Design review of a nanobody against a Gemmatimonadota four helix bundle protein

The surface covered by the binder lay along one helix of a four helix bundle protein from Gemmatimonadota and extended onto a segment near that protein's N-terminus. It mixed positively charged side chains with nonpolar ones. The binder was a 122-residue nanobody. All structures and binding effects described here came from computation, with no experimental measurement.

Target sequence: MGDFRKLVAWQEAKRLAVLSRDAISTLPRDEAFALGAQWRRAAYSVSLNIAEGATQSSPRQFRRYLEIAKGSLDELQGVLELAEALGYVSGTRLSELRLARTHCARLVTGLTRRIAALSGNASPRNASSGNR

Starting nanobody: QVQLVESGGGLVQPGGSLRLSCAASGFNISDYLMTWVRQAPGKGPEWIADIYLDGGVVRDDSTKGRFTISRDNAKNTLYLQMTSLKPEDTALYYCTAENVFIVTEPDSLEYRGPGTQVTVSS

Co-folded model of the target and the binder:
Amino acid sequence: MGDFRKLVAWQEAKRLAVLSRDAISTLPRDEAFALGAQWRRAAYSVSLNIAEGATQSSPRQFRRYLEIAKGSLDELQGVLELAEALGYVSGTRLSELRLARTHCARLVTGLTRRIAALSGNASPRNASSGNR
Amino acid sequence: QVQLVESGGGLVQPGGSLRLSCAASGFNISDYLMTWVRQAPGKGPEWIADIYLDGGVVRDDSTKGRFTISRDNAKNTLYLQMTSLKPEDTALYYCTAENVFIVTEPDSLEYRGPGTQVTVSS
């Protein structure tokens, strides 16, 4: 797998991280080390785990990192819902974040399925539902 | 030349059904993440369902199971079976094909068709 920069999933994870940083910068100051910190950790985790996974020598290890990235994307879905409920994000910014998160999740899933096919016949135990 | 061409749209009464087709040429749909998307006037695009390279399907809960994505690799065609149609399903429906692995062409990360109009009115 080698160069993570060539992975479509990594490119979208990078864009999601930039969008997240911009949104986090607009949070109330008292959220910088609360919601903002949790949001930032989840958003950066996506791209960093895709990159770390791509350097692994085995497809099984690559998939383990992709599972971590997917978990961070699921956490981001919850973060966005909470940020909306608390009145911190709305409108175009929220829509763009949701689209980027969902698109990134679809790409990570596709990459995971591709890597599973290369390593043999291990199937995911549960199919994930789409946008949540 | 790569093409995606949708068909099967039209005017239908509430409660009706339609089957949309997306015929692909210039590539094999079994190698791509294939997707149905819709866009109503004045709204952003709304993802409906994916079918992955291995045939696995993920779909949006908002259609409440009324829409089913499928493909026929021998005909190189993607389908969307829609049932119990409602006025809010009125939109332009189009398919996309996306390489989910490697960025190989700067301008062609995603192929999409021109779409087929579905209008649901009483």

Residues are numbered sequentially along each chain, without an antibody numbering scheme. At the start, the binder's CDR2 lay against target R106, T109, G110 and R113, CDR1 also reached R106, and CDR3 spanned from that helix to target K6 and V8. Each design was made from the best sequence so far, called the working design, and compared with it. All mutations were in the binder.

1. V103Y replaced a CDR3 valine that packed against target V8 and shared a backbone hydrogen bond with target K6. The mutation was predicted to weaken binding and was dropped. No reliable pose emerged, so the reason was uncertain, but a tyrosine ring may have been too large where the two backbones ran close together.

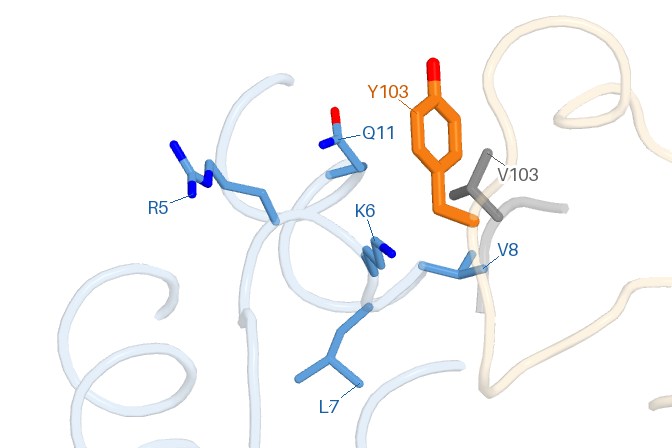
V103Y near target R5, K6, L7, V8 and Q11, with the old side chain in gray, the new one in orange and target residues in blue. These views use one predicted model apiece and draw its polar contacts as dashes; the text goes by what most predictions agree on, which may be fewer bonds.

2. L53Q changed a CDR2 leucine that had no consistent contact with the target. For the binder carrying it, predicted association was favored over the working design, and Q53 was kept. The glutamine only grazed target G110 and R114. A polar amide may have suited the edge of this charged surface better than leucine, although such light contacts explained little.

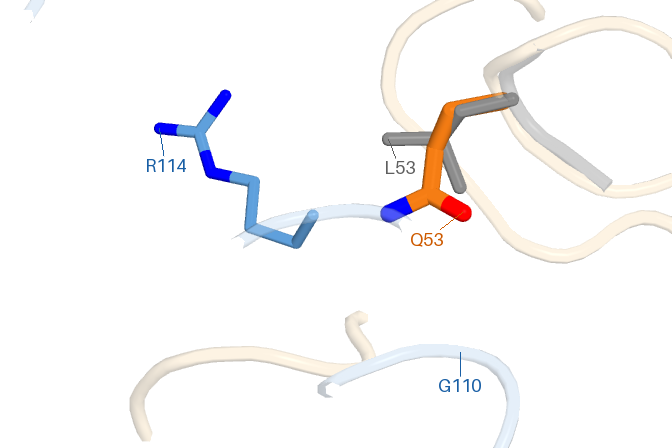
L53Q with target G110 and R114.

3. T35W/I102Y altered a CDR1 threonine that hydrogen-bonded to target R106 and a CDR3 isoleucine that brushed target K6, L7 and V8. The variant was predicted to bind more weakly than the working design and was set aside. It could not be placed with confidence. Tryptophan removed the threonine hydroxyl, and either new ring could have crowded the interface, but their effects were not separated.

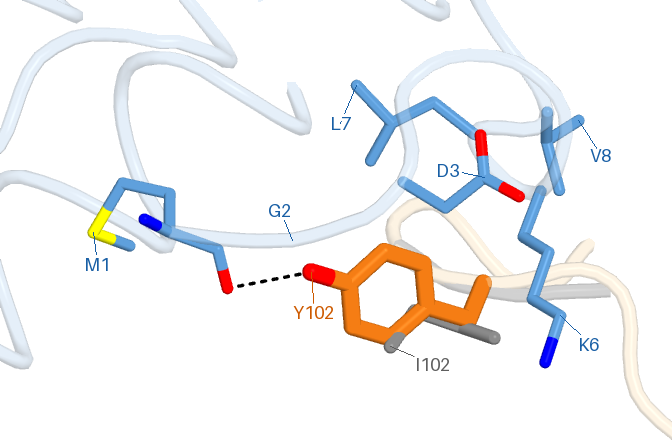
I102Y with target M1, G2, D3, K6, L7 and V8.

4. V103F returned to the valine that lay against target V8 and paired with the backbone of target K6. With phenylalanine in place, the modelled binder plausibly bound worse, so valine stayed. F103 made only glancing contact with target K6, and the backbone hydrogen bond between binder F101 and target V8 disappeared. Together with design 1, this suggested that a large ring here disturbed the neighboring backbone pairing.

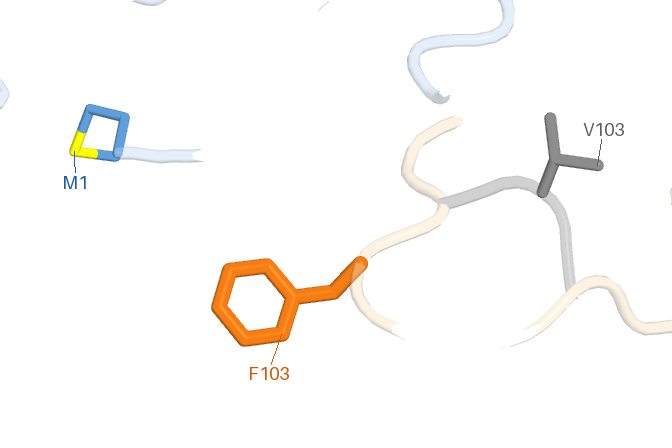
V103F with target M1, the old binder laid onto the new pose.

5. V58L/F101Y changed a CDR2 valine with no lasting target contact and a CDR3 phenylalanine that packed against target L7, L111 and R114 while bonding to the backbone of V8. The pair was predicted to strengthen binding, and both mutations were carried forward. L58 reached target N131, while Y101 retained the earlier contacts and added target M1. Both larger side chains may have extended the packing, so neither could be credited alone.

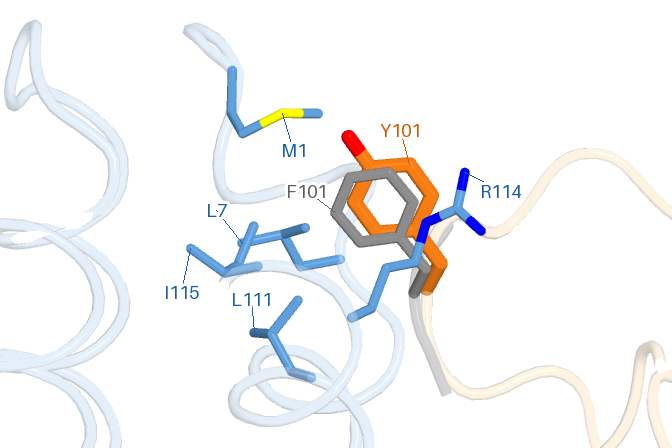
F101Y with target M1, L7, L111, R114 and I115.

6. I102G removed a CDR3 side chain that now rested on target K6. Predicted association was strongly disfavored relative to the working design, and the variant was rejected. There was no dependable pose. With the rest of CDR3 as it then stood, losing that packing and adding flexibility may have unsettled the backbone hydrogen bonds made by binder residues 101 and 103.

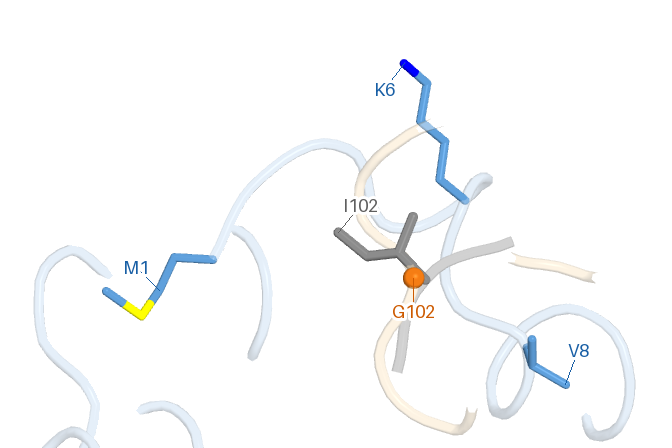
I102G with target M1, K6 and V8.

7. G56E/V100A/Y101F/V103A changed a CDR2 glycine that skimmed target R113 and R125, along with much of the CDR3 contact surface. V100 had packed against target G110, Y101 against target M1, L7, L111 and R114, and V103 against target V8. The variant was predicted to bind far more weakly and was discarded. No pose was trustworthy. The alanines may have removed useful nonpolar packing, though no mutation was isolated.

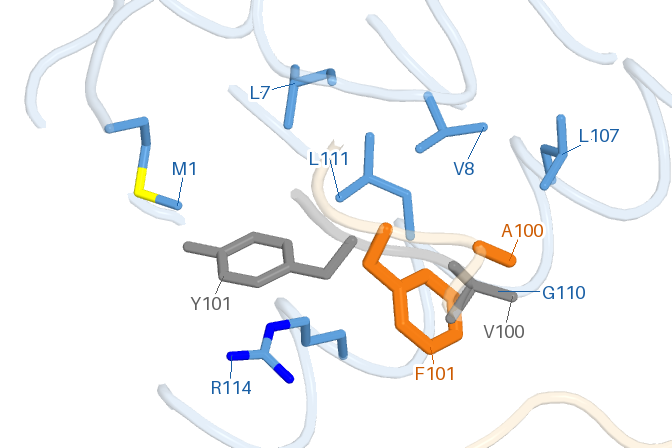
Y101F and V100A with target M1, L7, V8, L107, G110, L111 and R114.

8. Y52F/G56L/I102D/V103L touched both CDR2 and CDR3. Y52 had lain across target T109, G110 and R113 and hydrogen-bonded to the backbone of R106, while G56 grazed target R113 and R125, I102 contacted target K6, and V103 met target K6 and V8. With these mutations, the modelled binder plausibly bound much worse, and the working design stood. Without a reliable pose, the cause remained open; exchanging a nonpolar contact for a charge at binder position 102 was one possibility.

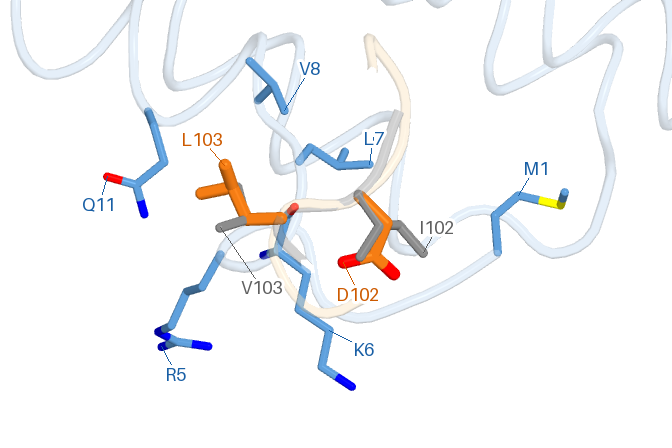
V103L and I102D with target M1, R5, K6, L7, V8 and Q11.

9. Y52Q changed only the tyrosine that covered target T109, G110 and R113 and bonded to the R106 backbone. It was predicted to weaken binding greatly and was not kept. The complex could not be modelled confidently. Glycine leaves a shallow spot on a helix where a flat ring can lie, and a flexible, polar glutamine probably could not cover target G110 in the same way.

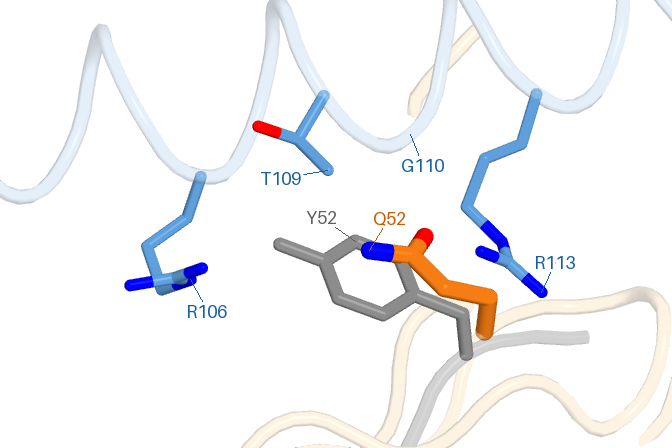
Y52Q with target R106, T109, G110 and R113.

10. D50R/Y52A/D54T/N99M replaced that same tyrosine and its flanking aspartates, which formed salt bridges from D50 to target R106 and from D54 to target R113. In CDR3, N99 had lightly touched target V8 and L107. Computed association was heavily disfavored, and the design was dropped. No convincing pose was found. Losing the ring and salt bridges while placing a positive charge near target R106 offered a likely explanation, though the share of each was unknown.

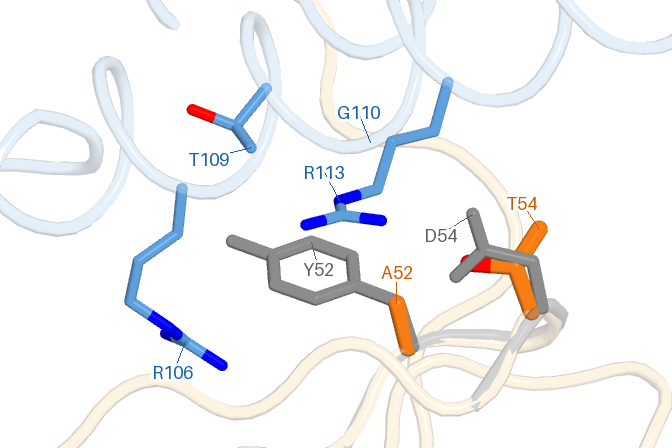
Y52A and D54T with target R106, T109, G110 and R113, the variant laid onto the earlier design's pose.

11. Y52F/E98T/I102G/L109S changed the tyrosine over target G110 and three CDR3 residues. E98 had packed against and hydrogen-bonded to target H103 and formed a salt bridge with target R106, I102 had rested on target K6, and binder L109 had no stable contact. The variant was predicted to bind more tightly and became the working design. In a shifted pose, F52 still covered target T109, G110 and R113 but lacked the tyrosine's hydrogen bond, T98 packed against target V8, and G102 and S109 had no steady partners. Binder Q53 gained packing against target R114, as did V100 against target L111. Binder T35 lost its bond to target R106, and Y101 lost its packing on target L7 and its backbone bond to V8. I102G had been strongly unfavorable alone, so its effect apparently depended on its companions, perhaps because the new pose relied less on backbone pairing.

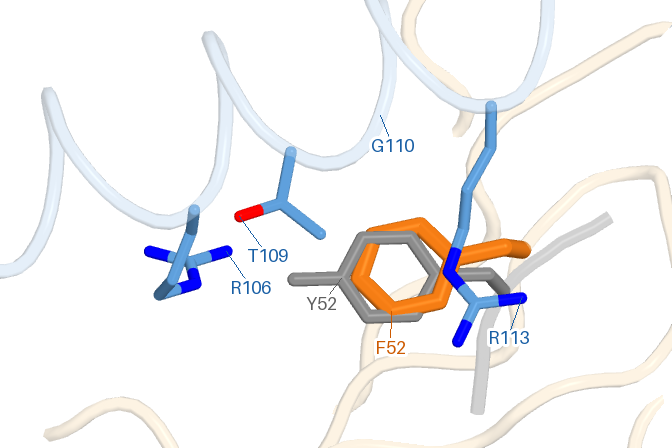
Y52F with target R106, T109, G110 and R113.

12. D107L replaced a CDR3 aspartate that made no sustained contact with the target. With leucine there, the modelled binder plausibly bound better, and the mutation was retained. The pose moved again, yet binder L107 also lacked a steady partner. Direct contacts did not explain the gain; an effect on loop shape was possible.

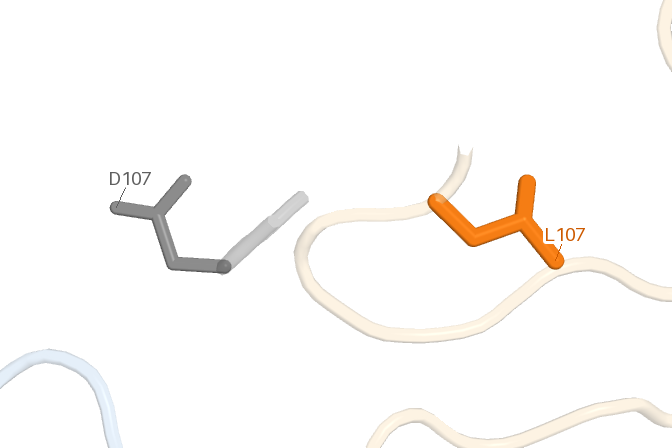
D107L with the old binder laid onto the new pose and no target residue close enough to draw.

13. D31M/G56L/N99L/S109K involved all three CDRs. Binder D31 had no regular contact, G56 brushed target R113, and N99 and S109 each grazed target V8. The set was predicted to weaken binding sharply and was rejected. It yielded no reliable pose, and the slight original contacts did not explain the loss. Every design that replaced G56 fared much worse, which might reflect a need for glycine in that loop, but each carried other mutations.

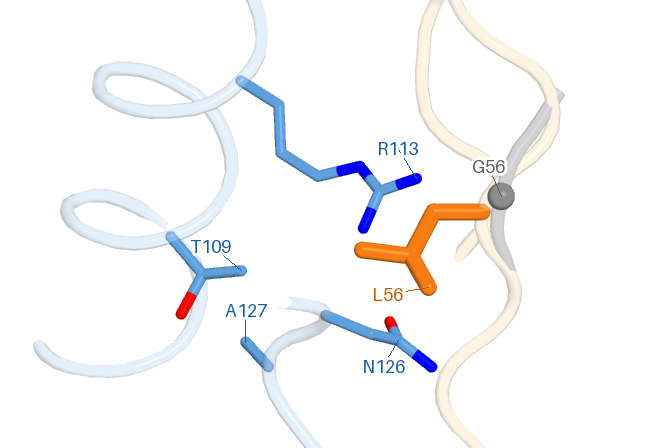
G56L with target T109, R113, N126 and A127, the variant laid onto the earlier design's pose.

14. Y101T shortened the CDR3 residue that by now packed against target L7, L111, R114, I115 and L118 and made a backbone hydrogen bond with R114. Predicted association was disfavored relative to the working design, so tyrosine stayed. T101 packed only against target R114. Threonine was probably too short to reach the nonpolar patch that the ring had covered.

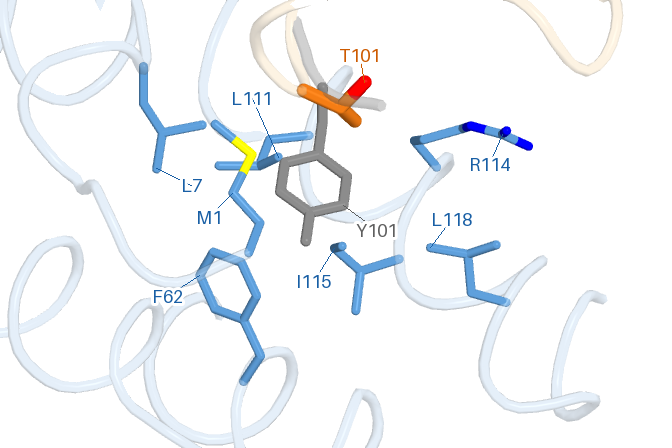
Y101T with target M1, L7, F62, L111, R114, I115 and L118.

15. V100I enlarged the CDR3 valine that sat against target G110. The variant and the working design were predicted to bind about equally, and valine was retained. I100 packed against target L107 and L111 instead. It appeared to trade one nonpolar contact for others of similar worth.

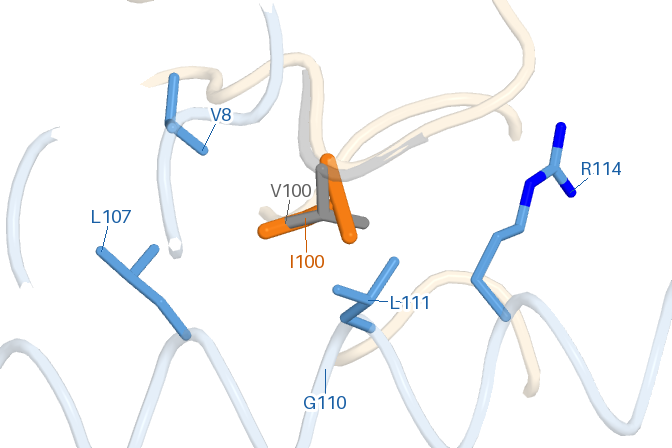
V100I with target V8, L107, G110, L111 and R114.

16. Q53L/L58F changed two CDR2 residues at the fringe of the interface, where Q53 lightly touched target R114 and L58 skimmed target R106. With this pair, the modelled binder plausibly bound much worse, and neither mutation was kept. No pose could be assigned confidently. Restoring L53 reversed the favorable change of design 2 and may have contributed, but the bulkier F58 could also have interfered.

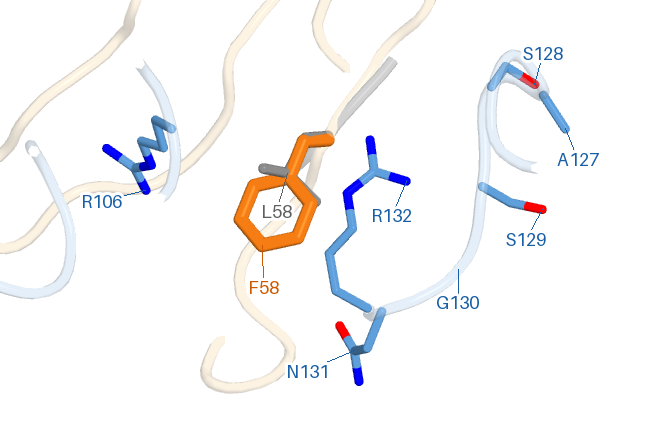
L58F with target R106, A127, S128, S129, G130, N131 and R132.

The best sequence overall was design 12, which carried Y52F/L53Q/V58L/E98T/F101Y/I102G/D107L/L109S relative to the start. It was predicted to bind far better than the starting nanobody, and its interface was modelled with confidence.

Final nanobody: QVQLVESGGGLVQPGGSLRLSCAASGFNISDYLMTWVRQAPGKGPEWIADIFQDGGVLRDDSTKGRFTISRDNAKNTLYLQMTSLKPEDTALYYCTATNVYGVTEPLSSEYRGPGTQVTVSS

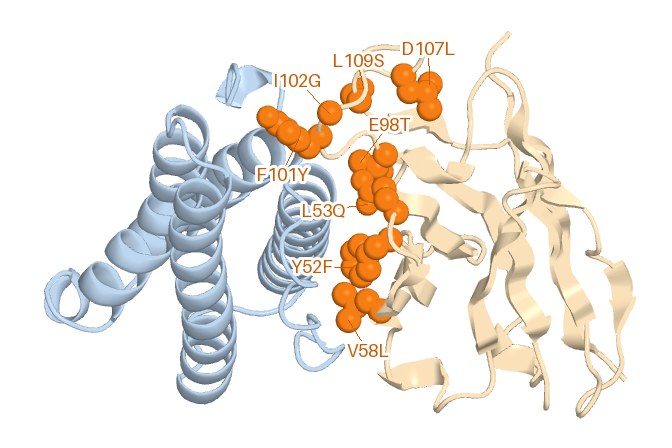
The whole final complex, with the target in pale blue, the binder in pale orange and side chains that differ from the start as orange spheres.

The predictions favored a binder that met this target's arginines with acids and its nonpolar patches with aromatic rings. Binder D50 and D54 paired with target R106 and R113, while framework W47 packed against target T102 and R106. Binder position 52 suited a ring over target G110, and the tyrosine hydroxyl was dispensable in the final setting. Y101 covered the patch around target L111, I115 and L118, position 100 accepted valine or isoleucine, and T98 rested on target V8. Glutamine at binder position 53 and leucine at 107 each helped despite little or no direct contact. The predictions argued against giving up the rings at binder positions 52 and 101 or, in the earlier pose, adding one at 103. Less certainly, they disfavored replacing the CDR2 aspartates or G56. Glycine at 102 was tolerated only alongside the other mutations of design 11, so the predictions favored keeping that set together.